# A Nanobody Against a Phage ABA Sandwich Domain: A Study in Substitutions

The target is a phage ABA sandwich domain-containing protein from an Oligoflexia bacterium, and the binder is a nanobody.

Target sequence: MPTLWQKNGNESPRKDSHIMDAGRKLDSLIAQHVFPELFEGIDIPQFSTDLNVAWKVVEEICGRTIQLQLSGNRIWRARFHISEAHTLETRDHAGLGSTPAQAICLAALAVKGVKP

Starting nanobody sequence: QVQLVESGGGLVQAGDSLRVSCAGSGFTFGKFNMGWFRQAPGKEREFVASITRNGIINYADSVRGRFTISRDNAESMMYLQMNSLKPEDTAVYYCAADFGSGRDLRGRSSYFYWGQGTQVTVSS

Computed backbone of the complex, before any changes:
């Protein structure tokens, strides 16, 4: 997959704007960190390019007490809001993507502490 | 690759029992949620029974008390024991597998992998 700046060659790479592309590499990170040991030796599902498959990621991260917020126009933001009842603490993890599926996958990696 | 192969279907009379089996290969069987579905002629594929990776079992109301789902993770097998069979149980029975959390295993869309099915015919 070409990067955002690859087309004309004049622009420097965008620092800190690396939105990992949807595709096999992102799908592999999802398999590794969200569904560990499930896909050894078998094809990894298209988590980052198929919203129906990405929804399995949502279900795995969130269980029964989730708030997932999706907002977007041309850039999608997925946000997992996690409340811990015992501590009354909340945590938010977000991902940005060009599609809802990509954004969900990036947010899920953030939940798992993975920096693509 | 993931394969699910059903067997044990056949022709039986009403009131008989029959056991169908599902052999899984190409994946770590015990880490997947599993289900049985069936499809009668002219009808949509419908939920029969499910068993999570942790052994939590659900049945469709129409089979509860007559059918028993089980799994043997060491042999990579799932079973459906069908007792007191009725003509209405006539269908192709499908094995299905899900890698997710096990939420909503009654829905066909929850399952990512499917077998080709085995025919069960119950004559009156």
């Amino acid at each position: 997959m070409p990067t955002l700046w690859q087309k004309n060659g004049n622009e420097s790479p965008r620092k800190d704007s690396h939105i990992m592309d949807a595709g096999r590499k992102l799908d592999s990170l999802i398999a590794q960190h969200v569904f560990p040991e499930l896909f050894e030796g078998i094809d990894i599902p298209q988590f980052s390019t198929d919203l129906n498959v990405a929804w399995k990621v949502v279900e795995e991260i969130c269980g029964r007490t989730i708030q997932l917020q999706l907002s977007g126009n041309r850039i999608w933001r997925a946000r997992f809001h996690i409340s811990e009842a015992h501590t009354l603490e909340t945590r938010d993890h977000a991902g940005l993507g060009s599609t809802p599926a990509q954004a969900i996958c990036l947010a899920a990696l953030a939940v798992k502490g993975v920096k693509p | 690759q993931v394969q699910l192969v059903e067997s044990g279907g056949g022709l039986v009379q009403a009131g008989d029992s029959l056991r169908v089996s599902c052999a899984g290969s190409g994946f770590t069987f015990g880490k997947f949620n599993m289900g049985w579905f069936r499809q009668a002629p002219g009808k949509e594929r419908e939920f029969v029974a499910s068993i999570t990776r942790n052994g939590i079992i659900n049945y469709a109301d129409s089979v509860r008390g007559r059918f028993t789902i089980s799994r043997d993770n060491a042999e990579s097998m799932m079973y459906l024991q069908m007792n007191s069979l009725k003509p209405e149980d006539t269908a192709v029975y499908y094995c299905a597998a899900d890698f997710g959390s096990g939420r909503d295993l009654r829905g066909r869309s929850s399952y990512f992998y499917w077998g080709q099915g085995t025919q069960v015919t119950v004559s009156s």

Residues are numbered sequentially along each chain as shown. Every structure and every effect on binding described here is a structure prediction model's reasonable guess, not a laboratory measurement.

The site on the target combines a loop with a neighbouring helix. The loop offers a greasy surface (F35, L38, F39, I42, P45, F47) edged by the acids E37, E40 and D43. The helix presents V53, K56, E59 and E60, and just beyond it lie G63 and R64.

In the starting model, the nanobody's CDR3 did most of the work. Binder F99 sat among target F35, L38, F39, P45, F47 and K56, while binder F112 rested on P45 and V53. Binder D98 formed a salt bridge with K56, the backbone of binder S110 hydrogen-bonded to K56, and binder R103 lay against E59. From CDR1, binder K31 paired with E37 and touched L38, which binder F32 also covered. At the framework edge, binder Q1 hydrogen-bonded to the backbone of D43 and binder V2 met I42.

Each candidate below altered the best design so far, and was compared with it.

## 1. F99Y/G100F/F112Y

Relative to the best design so far, F99Y/G100F/F112Y was predicted to make the nanobody a much poorer binder of the target. All three substitutions fell in CDR3. F99 had filled the greasy pocket, F112 had covered P45 and V53, and G100 had only grazed E60. The model could not place any of the three new side chains reliably. One plausible reason is that tyrosine's hydroxyl was unwelcome in the pocket around F99, but the changes came together and none can be blamed alone. The starting design was kept.

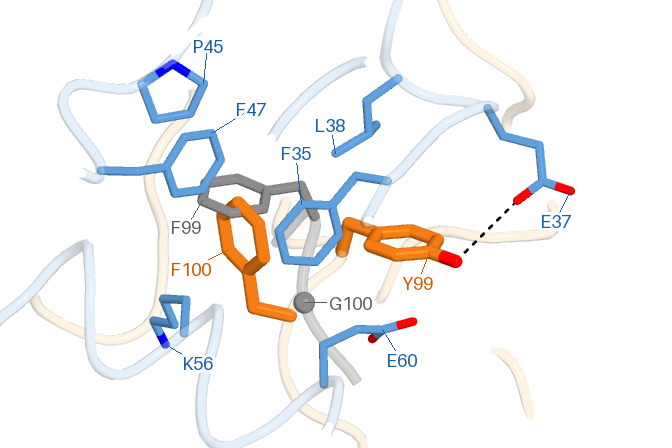
Close-up of F99Y and G100F near target residues F35, L38, F47, K56 and E60, with the old side chains in gray, the new ones in orange and the target in blue. These views use one predicted model apiece and draw its polar contacts as dashes; the text counts only contacts that most of the models share.

## 2. F32H/F99M

In this prediction, F32H/F99M rendered the nanobody far less sticky toward the target. F32, in CDR1, had lain against L38, and F99 had occupied the pocket formed by F35, L38, F39, P45, F47 and K56. Neither histidine nor methionine was given a trustworthy position. Both substitutions removed a phenylalanine from a greasy surface, and histidine is the more polar replacement, which may have contributed. The pair does not show which loss mattered more. The starting design stood.

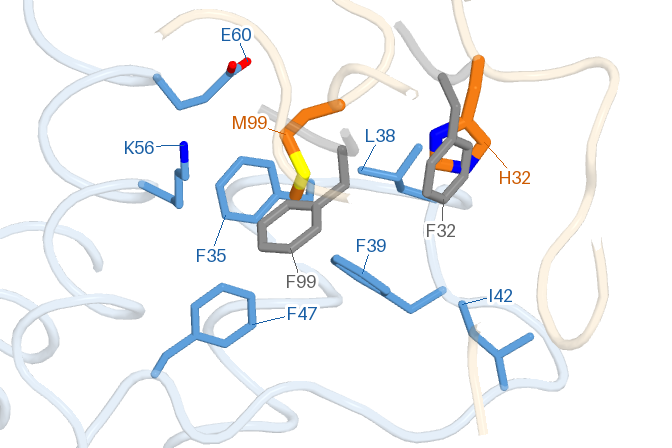
Close-up of F32H and F99M near target residues F35, L38, F39, F47 and K56.

## 3. F99P/R103I

The model estimated that F99P/R103I strongly diminished binding. F99 was the pocket-filling aromatic of CDR3, and R103, further along the same loop, had rested on E59. Afterwards neither residue could be located with confidence. Proline is smaller than phenylalanine and has no aromatic ring, so it probably filled the pocket poorly. Whether isoleucine at 103 did any harm cannot be read from this candidate. The starting design remained in place.

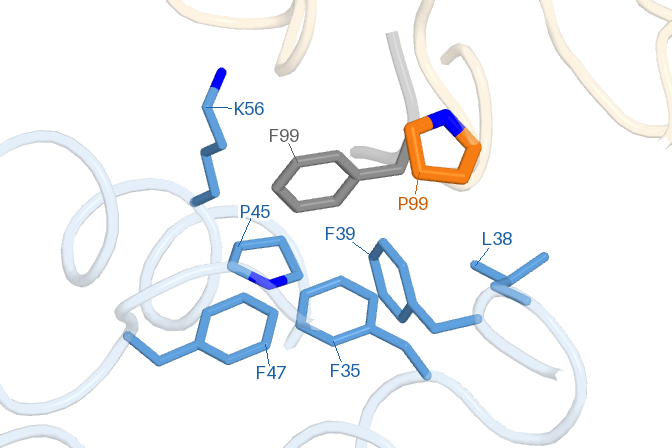
Close-up of F99P near target residues F35, L38, F39, P45, F47 and K56.

## 4. F32Y

Relative to the best design so far, F32Y was predicted to make the nanobody a better binder of the target. The phenylalanine had packed against L38 in the target loop. Tyrosine kept that packing, and its side chain added a hydrogen bond to the backbone of L38. Elsewhere, binder R103 gave up its packing on E59 and formed a side-chain hydrogen bond to the backbone of C62. The likely benefit is that tyrosine kept the aromatic ring while adding a polar group that found a partner. F32Y was carried forward.

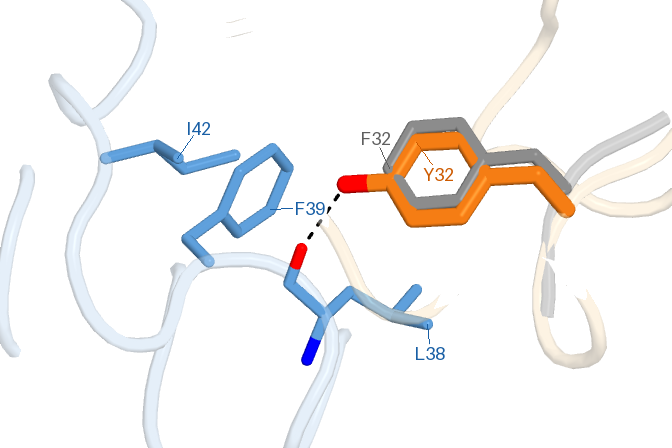
Close-up of F32Y near target residues L38, F39 and I42.

## 5. G26A/F99D/G100R

In this prediction, G26A/F99D/G100R rendered the nanobody far less sticky toward the target. G26 had come close to I42 without settling on it, and G100 had been similarly marginal beside F35, K56 and E60. F99 was the substantial contact, buried against F35, F39, P45, F47 and K56. None of the three replacements was positioned reliably. Aspartate puts a negative charge where a greasy ring had been, a probable source of trouble, though the other two changes may have added to it. The design carrying Y32 was retained.

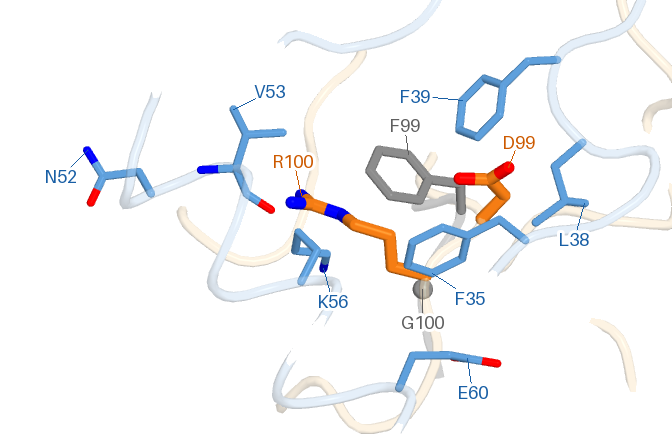
Close-up of F99D and G100R, laid onto the earlier design's pose, near target residues F35, L38, F39, K56 and E60.

## 6. Y32D

The model estimated that Y32D, made alone, strongly diminished binding. Y32 had both packed on L38 and hydrogen-bonded through its side chain to that residue's backbone. With aspartate there, the model offered no dependable placement. Aspartate is small and charged and lacks the aromatic ring, so it probably could not cover L38; the acids nearby, E37 and E40, would not favor another negative charge either. Y32 stayed.

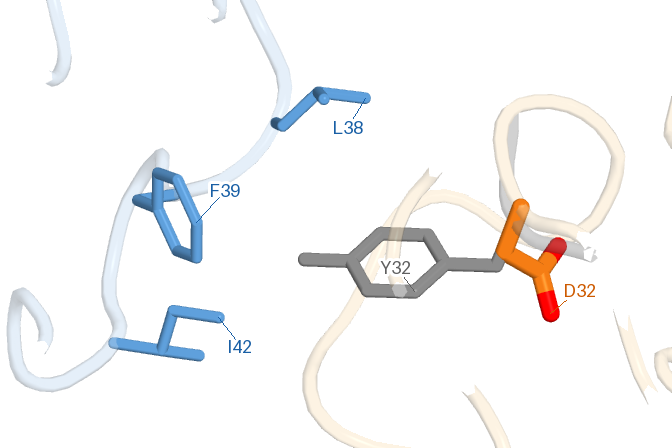
Close-up of Y32D, laid onto the earlier design's pose, near target residues L38, F39 and I42.

## 7. K31R/F99L

Relative to the best design so far, K31R/F99L was predicted to make the nanobody a much poorer binder of the target. K31 had formed a salt bridge with E37 and packed on E37 and L38, while F99 had filled its usual pocket. Both contacts became uncertain in the new model. Arginine preserves the positive charge, so the loss of the aromatic ring at 99 is the likelier culprit, although the pair was never separated. The best design so far was unchanged.

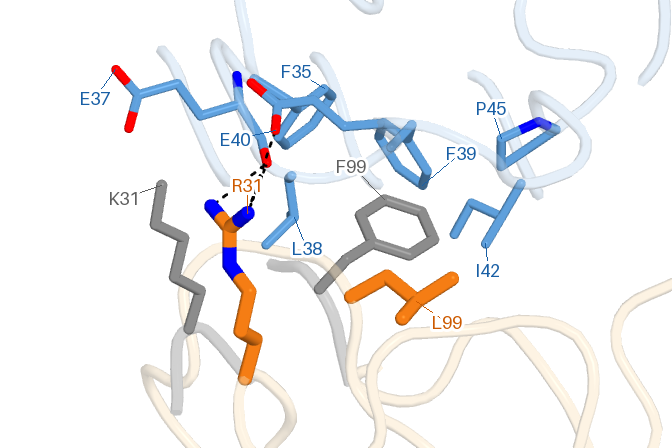
Close-up of K31R and F99L near target residues F35, E37, L38, F39, E40 and P45.

## 8. S101P/R103L

In this prediction, S101P/R103L rendered the nanobody stickier toward the target. Before, the backbone of S101 had hydrogen-bonded to E60, and the side chain of R103 to the backbone of E59 and C62. Afterwards, P101 packed on E59 and E60, and L103 packed on E59, G63 and R64. Two sets of hydrogen bonds were thus exchanged for packing. The gain probably reflects closer nonpolar contact along this edge of the helix, but the two substitutions share the credit. Both were carried forward alongside Y32.

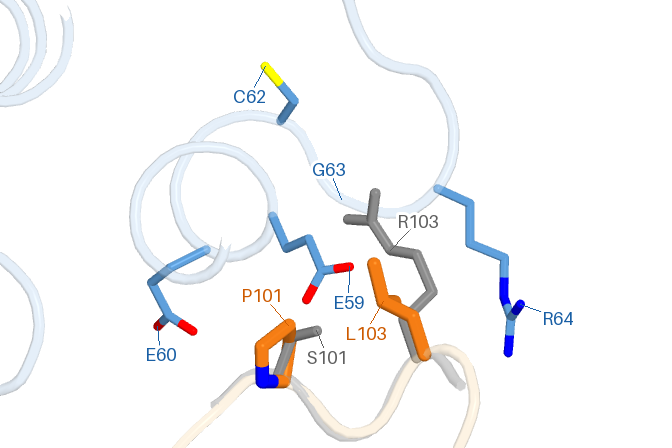
Close-up of S101P and R103L near target residues E59, E60, C62, G63 and R64.

## 9. Y32S/L103E/Y113K

The model estimated that Y32S/L103E/Y113K strongly diminished binding. Y32 had served L38 with both packing and a hydrogen bond, L103 had packed on E59, G63 and R64, and Y113 had hovered near F39, I42, D43 and P45 with only slight contact. None of the new side chains had a credible position. Glutamate at 103 would sit near the target's own E59, and like charges repel, which may be part of the answer. Three changes at once leave the blame undivided. All three were dropped.

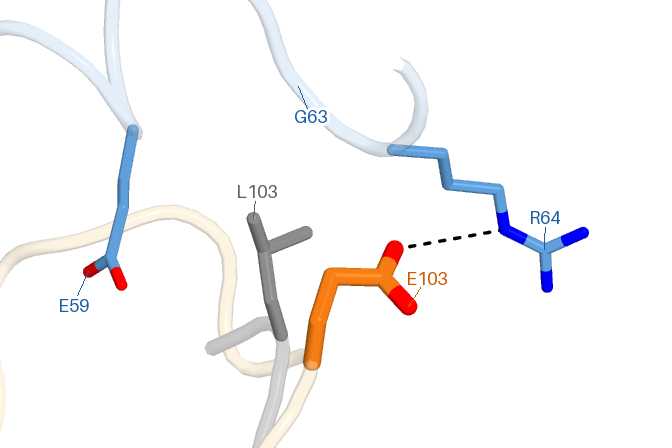
Close-up of L103E near target residues E59, G63 and R64.

## 10. S110F/F112R

Relative to the best design so far, S110F/F112R was predicted to make the nanobody a much poorer binder of the target. Here the direct contacts survived: the backbone of residue 110 still hydrogen-bonded to K56, and R112 still packed on P45, as F112 had. The one recorded loss was the packing of binder P101 on E60. The positively charged arginine may have been ill-suited to a place near K56, but the contacts alone do not account for so large a drop. S110 and F112 were kept.

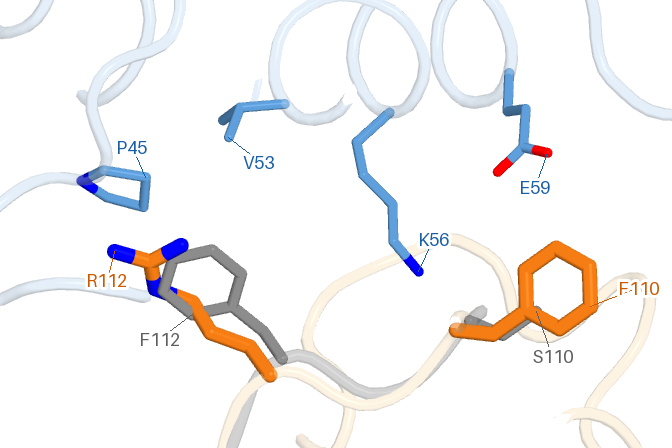
Close-up of S110F and F112R near target residues P45, V53, K56 and E59.

## 11. K31N/Y32T/P101E

In this prediction, K31N/Y32T/P101E rendered the nanobody far less sticky toward the target. K31 had bridged to E37 and packed on L38, Y32 had packed on and hydrogen-bonded to L38, and P101 had rested on E59 and E60. The model was unsure of all three replacements. Together they removed a positive charge facing one target acid and introduced a negative charge facing two others, a poor electrostatic exchange. How much each substitution cost is unknown. The best design so far held its place.

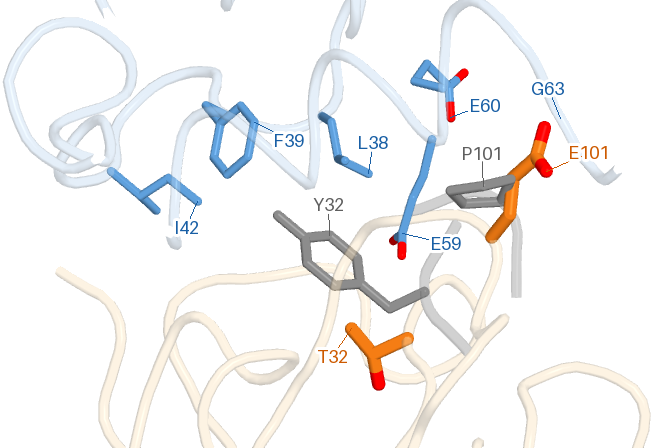
Close-up of Y32T and P101E near target residues L38, F39, I42, E59 and E60.

## 12. F27L/L103Y/Y113M

The model estimated that F27L/L103Y/Y113M strongly diminished binding. On paper, the contacts looked healthy. L27 and M113 both packed on I42, where F27 and Y113 had made only marginal contact. Y103 kept the packing of L103 on E59, G63 and R64 and added a side-chain hydrogen bond to the backbone of R64. Binder K31 gained a hydrogen bond to the backbone of E37, and F112 gained packing on F39; only the packing of P101 on E60 disappeared. The contacts do not explain this result. None of the substitutions was adopted.

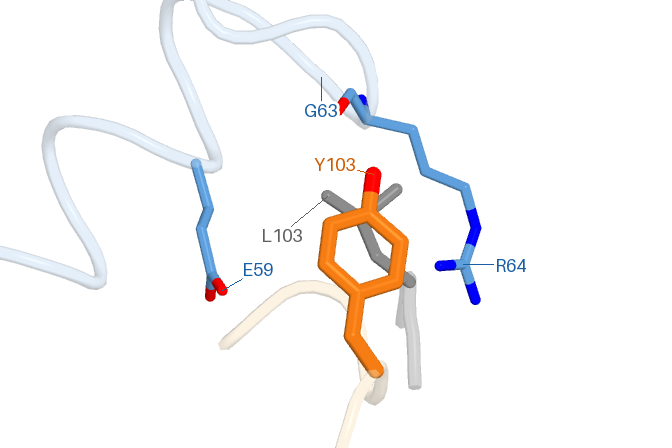
Close-up of L103Y near target residues E59, G63 and R64.

## 13. L103I

Relative to the best design so far, L103I was predicted to make the nanobody an equivalent binder of the target. L103 had packed on E59, G63 and R64; I103 held on to G63 and R64 but lost E59. Leucine and isoleucine are nonpolar side chains of the same size, which probably explains why the exchange mattered so little. With no clear advantage, isoleucine was not carried forward, and L103 remained.

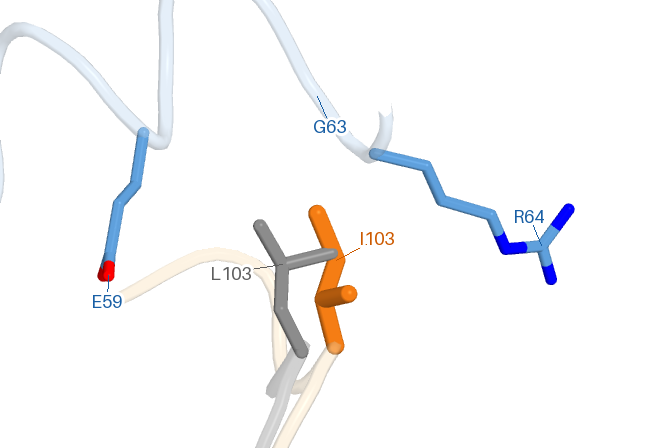
Close-up of L103I near target residues E59, G63 and R64.

## 14. S110L

In this prediction, S110L, made alone, rendered the nanobody far less sticky toward the target. The backbone of residue 110 kept its hydrogen bond to K56, so the direct contact was intact. The damage appeared elsewhere in CDR3, where binder L103 lost its packing on E59, G63 and R64. Leucine is much bulkier than serine, and the extra size may have disturbed the loop. S110 was retained.

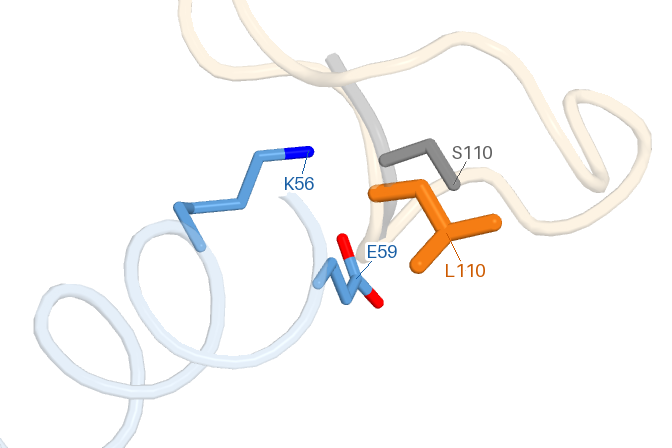
Close-up of S110L near target residues K56 and E59.

## 15. Y32D

This substitution had been modelled before, but now P101 and L103 were in the background. The model estimated that Y32D again strongly diminished binding. Y32 had still been packing on L38 and hydrogen-bonding to its backbone, and aspartate once more had no reliable position. The improved CDR3 evidently did not compensate, and the earlier inference still fits: a small acid is a poor stand-in for an aromatic ring over L38. Y32 stayed.

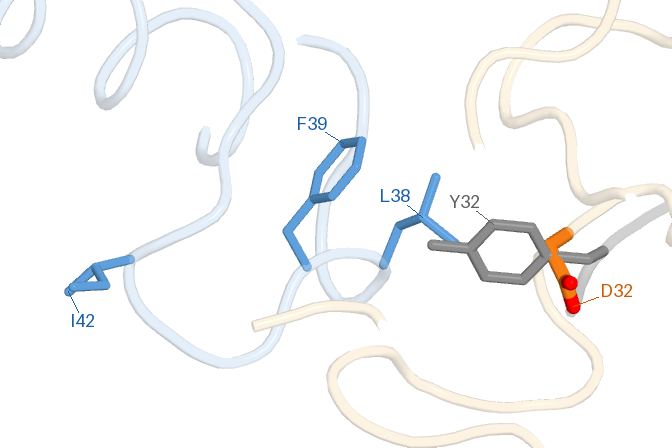
Close-up of Y32D, in the nanobody carrying P101 and L103, near target residues L38, F39 and I42.

## 16. G26F/L103S

Relative to the best design so far, G26F/L103S was predicted to make the nanobody a poorer binder of the target, by a plain rather than a large margin. Residue 26 had little to do with I42 either as glycine or as phenylalanine. At 103 the change was clearer: leucine had packed on E59, G63 and R64, whereas serine kept no lasting contact with the target. Serine is probably too small and polar to replace leucine here, though G26F may have contributed. Both substitutions were set aside.

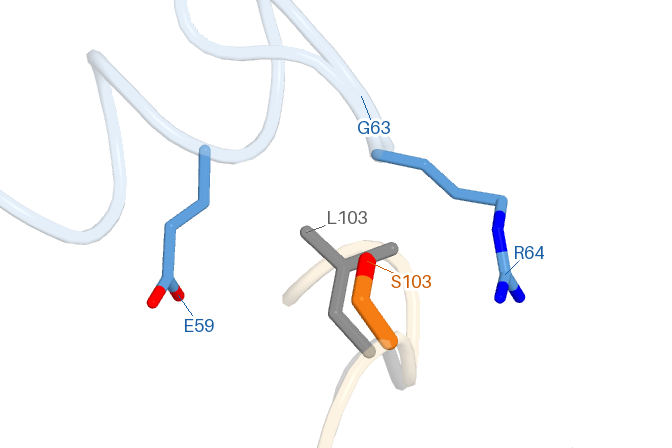
Close-up of L103S near target residues E59, G63 and R64.

## 17. T28R/N54R/F112Y

In this prediction, T28R/N54R/F112Y rendered the nanobody stickier toward the target. T28, in CDR1, had made no stable contact; R28 packed on E37 and formed salt bridges with E37 and E40. N54, in CDR2, touched nothing consistently, and neither did R54. Y112 packed on P45 just as F112 had. The new pairing of opposite charges at 28 is the most visible candidate for the gain, but the three substitutions were not tested apart. All three were carried forward.

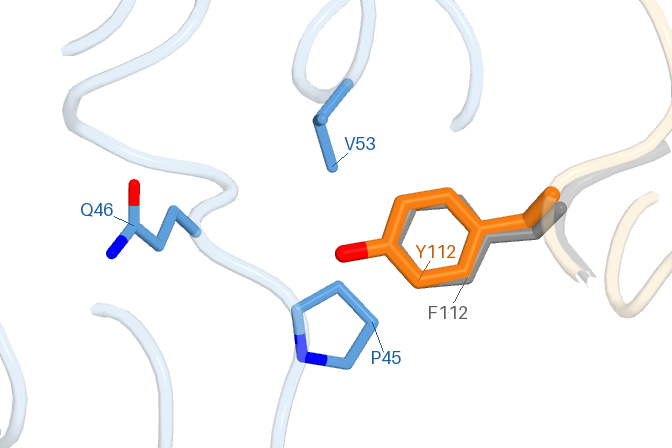
Close-up of F112Y near target residues P45, Q46 and V53.

## The final design

The overall best design was the one from the last candidate, carrying T28R, F32Y, N54R, S101P, R103L and F112Y relative to the start. It was predicted to bind far better than the starting nanobody, with a confidently modelled interface.

Final nanobody sequence: QVQLVESGGGLVQAGDSLRVSCAGSGFRFGKYNMGWFRQAPGKEREFVASITRRGIINYADSVRGRFTISRDNAESMMYLQMNSLKPEDTAVYYCAADFGPGLDLRGRSSYYYWGQGTQVTVSS

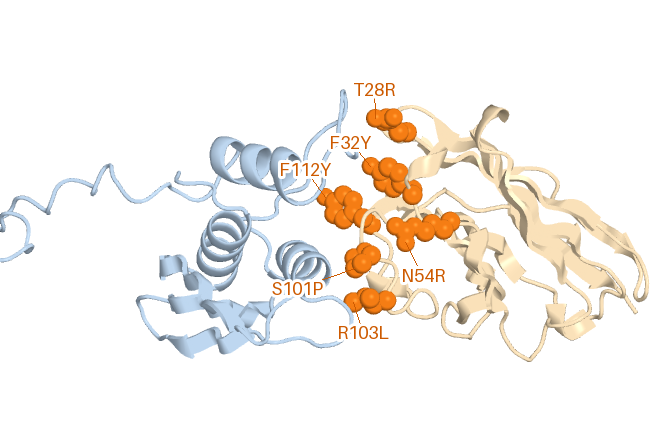
The whole final complex, with the target in pale blue, the nanobody in pale orange and the side chains that differ from the start shown as orange spheres.

## What this target wants from a binder

The predictions favor an aromatic anchor at binder position 99, set among F35, F39, P45, F47 and K56. Tyrosine, methionine, proline, aspartate and leucine all accompanied large predicted losses there, though always with other substitutions, so phenylalanine is the safe choice rather than a proven necessity.

Position 32 gives the clearest lesson. Tyrosine, which covers L38 and hydrogen-bonds to its backbone, was favored over phenylalanine, and aspartate failed twice on its own. Histidine, serine and threonine also appeared in losing candidates, but never alone.

Beside the acids E37 and E40, the predictions favor positive charge: lysine at 31 and, less certainly, arginine at 28. Aspartate at 98 suits K56 in the same way.

Along E59, E60, G63 and R64, proline at 101 and a medium-sized nonpolar residue at 103 were favored as a pair. Leucine and isoleucine were interchangeable at 103, while serine and glutamate there accompanied losses. Position 110 is best left as a small serine, since leucine alone was costly. At 112, an aromatic residue over P45 is the safer course; tyrosine appeared in both a losing and a winning combination, so its own effect is unsettled.

Above all, the predictions advise against acids facing the target's acids, polar or undersized side chains on its greasy loop, and added bulk at 110. They also counsel caution: some candidates kept nearly every contact and still fared badly, so a list of contacts is a guide to binding, not a guarantee.